Substitutions in an antibody against YedF

The target is the sulfurtransferase-like selenium metabolism protein YedF from Eubacteriales.

Target sequence (residues cited without a prefix): MKNESDPKLVILISKDAMGDGSKELGRILIKSYLATLVDLPQTPSHLIFVNAGVFLTAKDSAVLEDLKDLEAKGTRILSCGTCINFFELGEPAVGTVSNMQTISGLMASAERLISL

Starting antibody Fv (heavy chain H:, light chain L:, each numbered sequentially): VH: QVQLVQSGAEVKKPGASVKLSCKASGYDFTEGNLHWVRQAPGQSLEWLGWINNERGQTQYSQKFQDRVTITRDTSARTSYMELSSLRSGDTAVYFCARKGAVGLSNALIYWGKGTLVTVSS VL: DIQMTQSPDSLAVSLGERATINCKSSQSLLFSYLGKDLLAWYQQKPGQPPKVLIYWGSTRASGVPDRFSASGSGTDFTLTISSLQAADVAVYYCHQNYNSTRTFGQGTKVEIK

Modelled complex:
């Protein structure tokens, strides 16, 4: 089954923190960002989690409620399967497992791509 | 070469806590997770939990989640497992273990030699 | 946590004969992204840590003799030793690594009859 709509706002999250400065602040910032996205007028079409970002969709993640709210608003939440396997995490608590072919296609065809 | 060197045997009384160590060498300590597994004499293997050594994220067995705490010191390349409220049933050999090098399988390839913890009055 | 049940608890087999060990999980271990069952088999001899024999349900680990094989999928798995040797006397465990937690079966002791 293919993605049937053109991706408009696609957000790629490659870490469990925002920015490379302070780890503590970066964790605060990524949580704040995701919580704020719930209330923005434009709902992202996709949130894509790769590398250590897949910890954010995993069991016991501090952001699960916000991600579930985004999913309920129509956001497709995708986690990199290779990354999940590497980190020994198993099935995500929110969203679905995806592969690099799908992820790369979404990144290439997005009207707007934000990479964090 | 990968080595997991565990702390020495411990004798404890019921109600006490024990904190065991597992020092890693021969690989990037931040690669993968480090697991703790125990085995009571003549009994089955029991998984206690894992820690991601870079991130500090943990997962625990439901059976042990209220009594076990796994931590690490990345500068010392050492993981610690603490078990509280000890009882005689906690007498066991405690292993640390990890998966092999980067690959698709998450089977536990590398094991420490184990640390005997004896809980007796 | 996923429950893992082995049978039998112990097994006595004549040298050169077939030994069969079964393992059942409380839920499917098939990880569809990989197309693999996330189940491993371990051998443990007295005084030693466990050694991996099989991963992904049926893939033999490096250096493991051909007499060890495994089959099954989903919830039902089997380890077979086609021609038992003295060196194979050990306790055998199945182990799920499907989700973020881990579970060992209770073990099967294999002895020479």
């Amino acid at each position: 089954m293919k993605n049937e709509s053109d991706p408009k706002l696609v957000i790629l999250i490659s870490k469990d923190a925002m920015g490379d400065g302070s780890k503590e602040l970066g964790r605060i910032l990524i949580k704040s960002y995701l919580a704020t996205l719930v209330d923005l007028p434009q709902t992202p079409s996709h949130l894509i989690f790769v590398n250590a970002g897949v910890f954010l969709t995993a069991k016991d993640s501090a952001v699960l409620e916000d991600l579930k709210d985004l999913e309920a608003k129509g956001t497709r939440i995708l986690s990199c399967g290779t990354c999940i396997n590497f980190f020994e995490l198993g099935e995500p608590a929110v969203g679905t497992v995806s592969n690099m072919q799908t992820i790369s296609g979404l990144m290439a065809s997005a009207e707007r791509l934000i990479s964090l | 070469q990968v080595q997991l060197v565990q702390s020495g045997a411990e004798v404890k009384k019921p109600g006490a806590s024990v904190k065991l160590s597992c020092k890693a060498s021969g690989y990037d300590f931040t690669e993968g997770n480090l697991h703790w597994v125990r085995q009571a004499p003549g009994q089955s293997l029991e998984w206690l939990g894992w820690i991601n050594n870079e991130r500090g994220q943990t997962q625990y067995s439901q059976k042990f989640q209220d009594r076990v705490t796994i931590t690490r010191d990345t500068s010392a390349r050492t993981s610690y497992m603490e078990l509280s409220s000890l009882r005689s049933g906690d007498t066991a050999v405690y292993f640390c273990a990890r998966k092999g090098a980067v690959g698709l399988s998450n089977a536990l390839i590398y094991w420490g030699k184990g640390t005997l913890v004896t809980v007796s009055s | 946590d996923i429950q893992m049940t082995q049978s039998p608890d112990s097994l006595a087999v004549s040298l050169g004969e077939r030994a069969t060990i079964n393992c059942k999980s409380s839920q499917s271990l098939l990880f569809s992204y990989l197309g693999k069952d996330l189940l491993a088999w371990y051998q443990q001899k007295p005084g030693q840590p466990p050694k991996v024999l099989i991963y992904w349900g049926s893939t033999r680990a490096s250096g493991v003799p051909d007499r060890f094989s495994a089959s099954g999928s989903g919830t039902d798995f089997t380890l077979t030793i086609s021609s038992l040797q003295a060196a194979d006397v050990a306790v055998y465990y199945c182990h799920q690594n499907y989700n973020s937690t881990r579970t060992f079966g209770q073990g099967t002791k294999v002895e020479i009859k």

Every structure and binding outcome here comes from computation rather than experiment.

In the starting design, our baseline, H:Arg55 forms a salt bridge with Asp16 and rests against Phe55, while H:Lys99 hydrogen-bonds to the Phe86 backbone and lies along Glu88. Does H:R55Y with H:K99N strengthen the binder's hold? No, predicted binding stays roughly level, and the baseline stands. H:Tyr55 meets Ala52, Phe55 and Phe87, with a backbone hydrogen bond to Arg27, while H:Asn99 bonds to Glu88 instead of Phe86. Gains and losses may cancel.

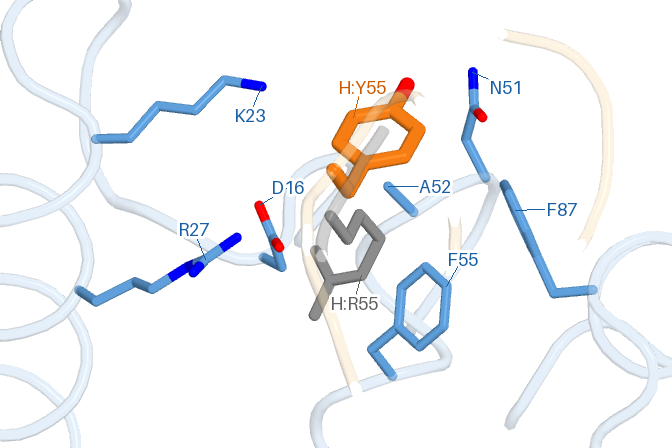
H:R55Y near Asp16, Arg27, Phe55 and Phe87, with the old side chain gray, the new orange and target residues blue. Here and below, any dashes link polar atoms that lie close in one sampled model; the description keeps to bonds found in a majority of the models.

H:Asn106 in CDR-H3 hydrogen-bonds to Asn85 and touches Glu88, which pairs with L:Arg102. Is it true that H:N106G with L:R102E would impair recognition? True, predicted recognition suffers badly, and no reliable pose emerges. Glycine has no side chain for bonding, and glutamate probably repels Glu88, though their effects cannot be separated.

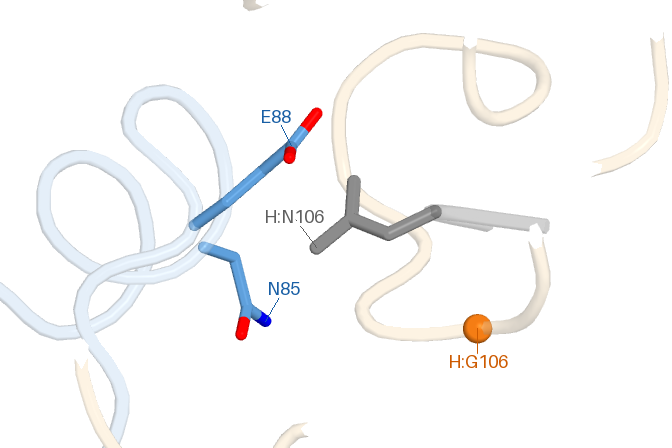
H:N106G beside Asn85 and Glu88.

Would I regret ordering H:K99D, which replaces the lysine contacting Phe86 and Glu88? Probably, since predicted binding is far worse. The complex cannot be modelled with confidence. Neutral asparagine still allowed a pose, so the likely problem is negative charge beside Glu88.

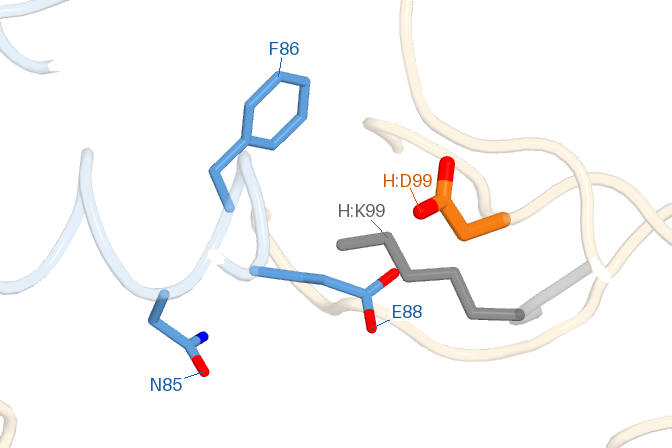
H:K99D beside Asn85, Phe86 and Glu88.

Should H:R55Y alone, replacing the CDR-H2 arginine that contacts Asp16 and Phe55, be considered a gain-of-binding variant? Yes, it gains predicted binding and becomes the baseline. Tyrosine again lies against Ala52, Phe55 and Phe87 and bonds through its backbone to Arg27. Covering this hydrophobic patch apparently outweighs losing salt bridges to Asp16 and, from L:Arg102, to Glu88. By comparison, H:K99N seems to have erased this gain in the first candidate.

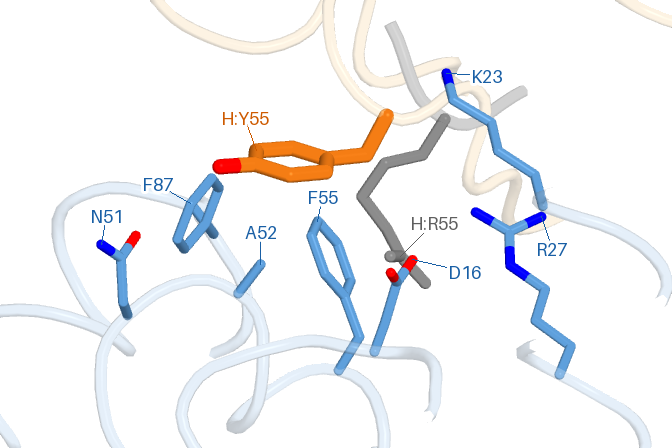
H:R55Y near Asp16, Arg27, Ala52, Phe55 and Phe87.

H:Leu104 now only grazes Asn85, and L:Arg102 hydrogen-bonds to the Glu88 backbone. How would you characterise the impact of H:L104W with L:R102F on the bound state? It is predicted to be destabilised, so neither is kept. Both rings make only glancing contact, and H:Lys99 and H:Asn106 lose their bonds to Phe86 and Asn85. Bulky aromatics may disturb this polar network.

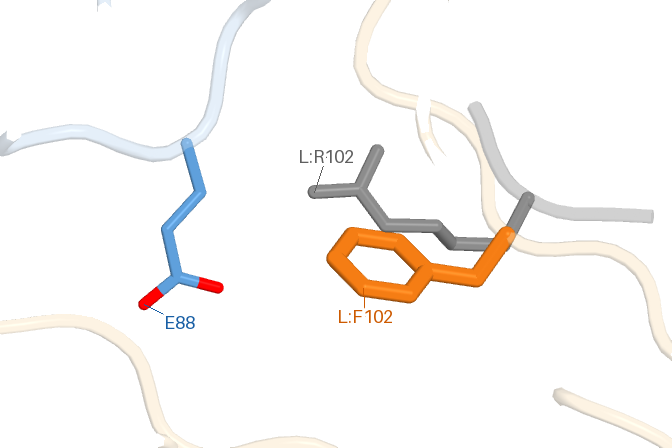
L:R102F beside Glu88.

H:Asn33 in CDR-H1 hydrogen-bonds to Phe87 and Glu88, while H:Gln57 bonds to Asp16 and touches Phe55. Does H:N33D with H:Q57R tighten the grip? No, predicted binding is much weaker, with no dependable pose. Aspartate would bring negative charge toward Glu88, and arginine positive charge toward Arg27, so either could be responsible.

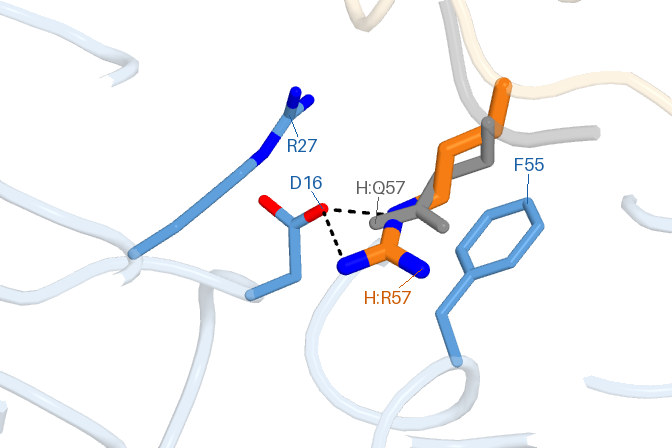
H:Q57R near Asp16, Arg27 and Phe55.

H:Asn52 sits against Phe55 and Phe87, and L:Phe31 against Gly90 and Glu91. Suppose someone claims that H:N52L with L:F31I would impair recognition. Is that true? Yes, predicted recognition falls sharply. The model finds no convincing placement, so contacts cannot explain why, although branched side chains may fit these spaces poorly.

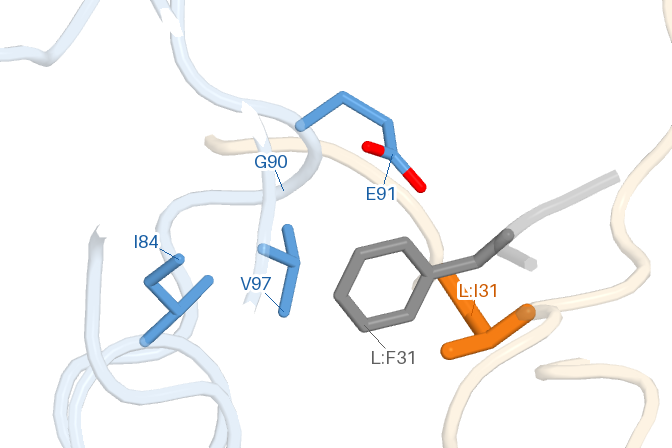
L:F31I near Ile84, Gly90, Glu91 and Val97.

In CDR-L1, L:Ser32 skims Glu91, while L:Tyr33 lies against Gly81 and Val97 and hydrogen-bonds to Thr82. Would I regret ordering L:S32P with L:Y33R? Probably, as predicted binding drops steeply. Proline makes no lasting contact, and arginine merely brushes the target's Asn99. Losing the ring and its hydroxyl is a plausible cause, but proline may also distort the loop.

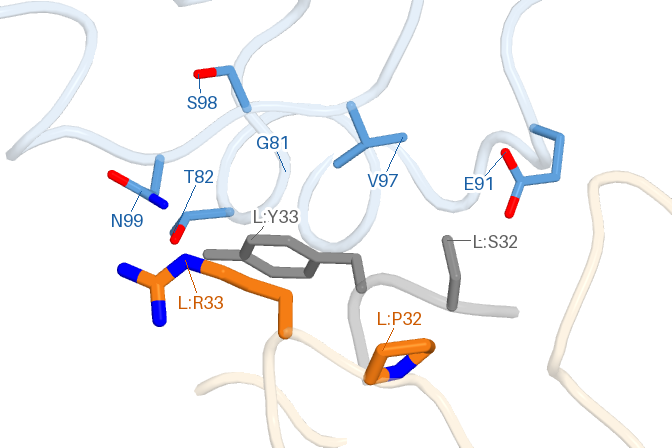
L:Y33R and L:S32P near Gly81, Thr82, Glu91, Val97 and Asn99.

H:Asn106 bonds to both the side chain and backbone of Asn85, while L:Tyr98 lies along Glu91 and shares a backbone hydrogen bond with it. Should H:N106L with L:Y98T count as a gain-of-binding variant? No, it loses predicted binding and is set aside. Leucine still touches Asn85 and Glu88 but makes neither bond, and threonine scarcely reaches Gly90 and Glu91. Nonpolar contact seems a poor replacement at Asn85, though the lost ring may matter too.

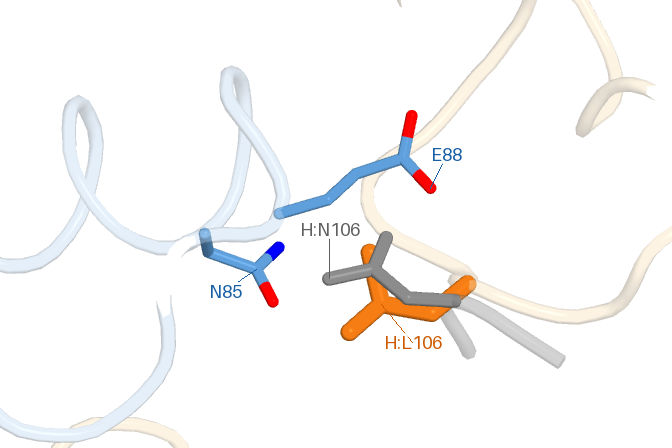
H:N106L beside Asn85 and Glu88.

H:Asn52 and H:Tyr55 both contact Phe55 and Phe87. What impact do H:N52L and H:Y55E have on the bound state? It is strongly destabilised in the prediction. Leucine keeps both contacts, but glutamate leaves the patch for a salt bridge with Lys23. The missing ring is a likely cause, although H:N52L has now appeared in two much weaker candidates.

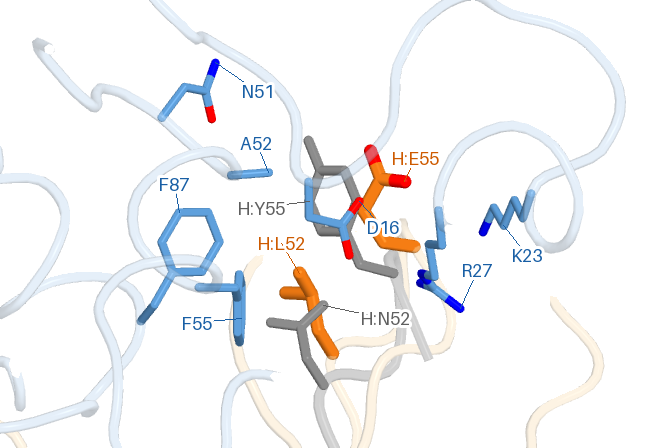
H:Y55E and H:N52L near Lys23, Ala52, Phe55 and Phe87.

H:His35 hydrogen-bonds to Glu88, and H:Tyr55 covers Ala52, Phe55 and Phe87. Does H:H35N with H:Y55K strengthen the hold? No, predicted binding weakens greatly. The pose shifts, and asparagine hardly reaches Glu88. Lysine pairs with Asp16 and touches Phe55, but sits near the like-charged Arg27. As with arginine and glutamate here, a salt bridge seems a poor trade for the ring, though the lost histidine bond may contribute.

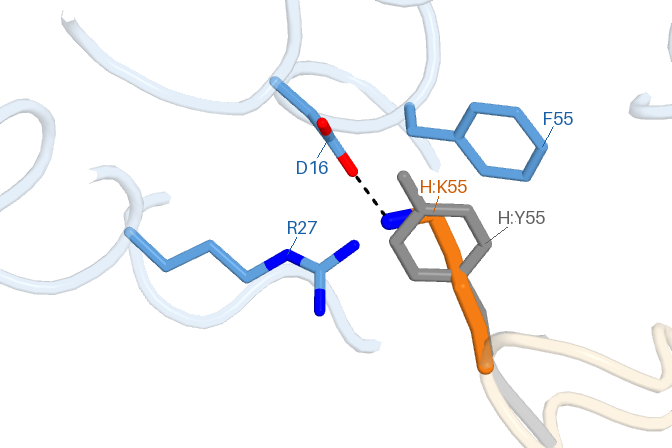
H:Y55K near Asp16, Arg27 and Phe55, with the old binder laid onto the new pose.

H:Gln59 hydrogen-bonds to the Lys59 backbone, while L:Asn99 lightly touches Lys59 and the stretch from Glu88 to Glu91. Is it true that H:Q59R with L:N99Q would impair recognition? Not true: predicted recognition improves, and both join the baseline. The arginine only skirts Phe55, Ala58, Lys59, Asp60 and Leu89, and the glutamine grazes Glu88 and Leu89, which explains little. The benefit may be indirect, as L:Arg102 regains its Glu88 salt bridge and H:Asn33 bonds to Glu88 through its side chain instead of its backbone.

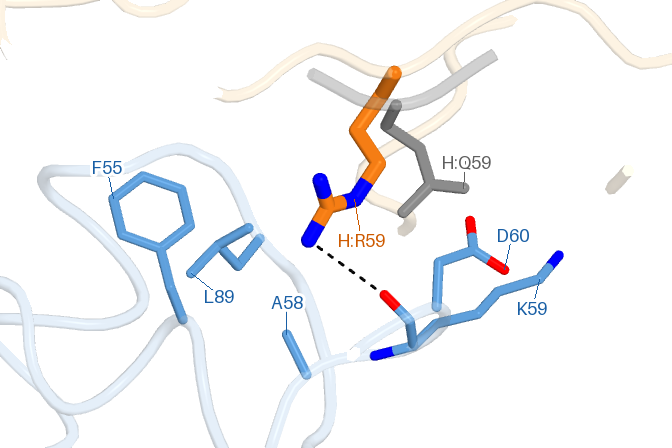
H:Q59R near Phe55, Ala58, Lys59, Asp60 and Leu89.

L:Gly57 has no persistent target contact, whereas L:Arg102 holds Glu88 by a salt bridge and a hydrogen bond. Would I regret ordering L:G57A with L:R102E? Probably; predicted binding gets worse, and the baseline stays. Neither new residue engages the target, and H:Asn33 and H:Lys99 lose their bonds to Glu88 and Phe86. Charge reversal is the likelier cause, consistent with every candidate lacking L:Arg102 faring worse, though that position never changes alone.

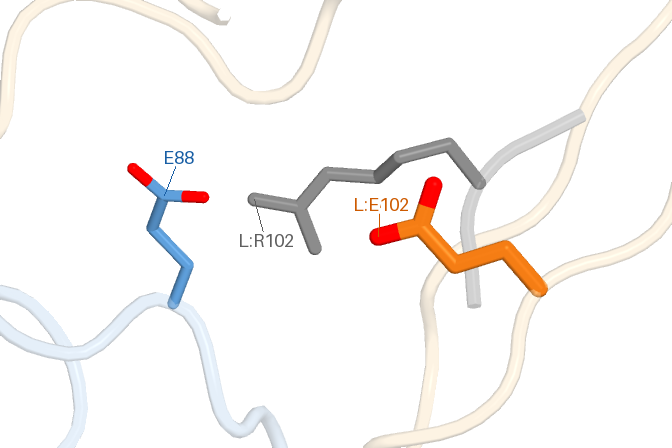
L:R102E beside Glu88.

H:Gln57 hydrogen-bonds to Asp16 and touches Phe55, while L:Ala61 makes no regular target contact. Should H:Q57Y with L:A61E be considered a gain-of-binding variant? Yes, it gains predicted binding, and both are kept. Tyrosine hydrogen-bonds to Asp16 and Arg27 and rests against both, as well as Phe55. The glutamate stays off the target, so the tyrosine offers the more plausible explanation, although it is not tested alone.

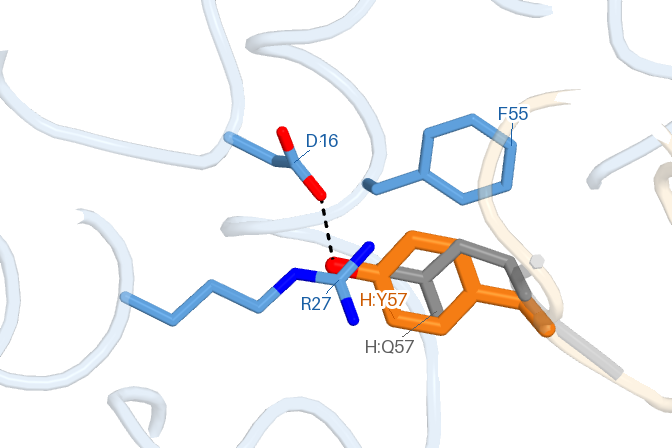
H:Q57Y near Asp16, Arg27 and Phe55.

This last candidate is the best overall, carrying H:R55Y, H:Q57Y, H:Q59R, L:A61E and L:N99Q. Its interface is confidently modelled, and its predicted binding far exceeds that of the start.

Final sequence: VH: QVQLVQSGAEVKKPGASVKLSCKASGYDFTEGNLHWVRQAPGQSLEWLGWINNEYGYTRYSQKFQDRVTITRDTSARTSYMELSSLRSGDTAVYFCARKGAVGLSNALIYWGKGTLVTVSS VL: DIQMTQSPDSLAVSLGERATINCKSSQSLLFSYLGKDLLAWYQQKPGQPPKVLIYWGSTRESGVPDRFSASGSGTDFTLTISSLQAADVAVYYCHQNYQSTRTFGQGTKVEIK

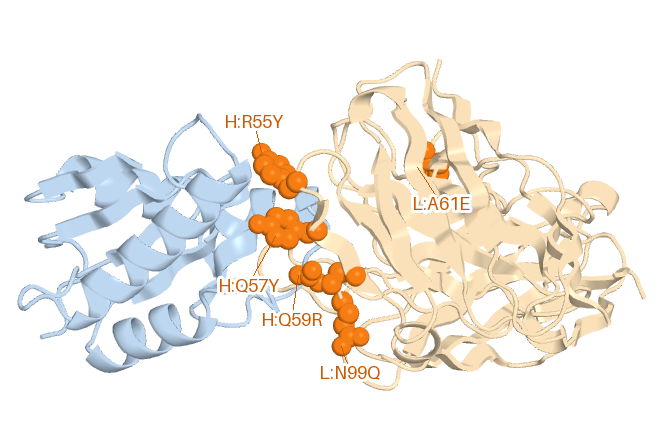
The final complex, with the target pale blue, the binder pale orange and side chains that differ from the start as orange spheres.

What does this target want from a binder? The predictions favor aromatic rings over its hydrophobic surfaces: H:Tyr55 on Ala52, Phe55 and Phe87, H:Tyr57 on Phe55 with bonds to Asp16 and Arg27, and L:Tyr33 on Gly81, Thr82 and Val97. Around Glu88 they favor hydrogen-bond donors and positive charges, supplied by H:Asn33, H:His35, H:Lys99 and L:Arg102, with the amide of H:Asn106 holding Asn85. They disfavor acidic residues near Glu88, nonpolar replacements within that polar network, and charged side chains in place of H:Tyr55 or L:Tyr33. Only H:R55Y and H:K99D are tested singly, so the other preferences are less certain.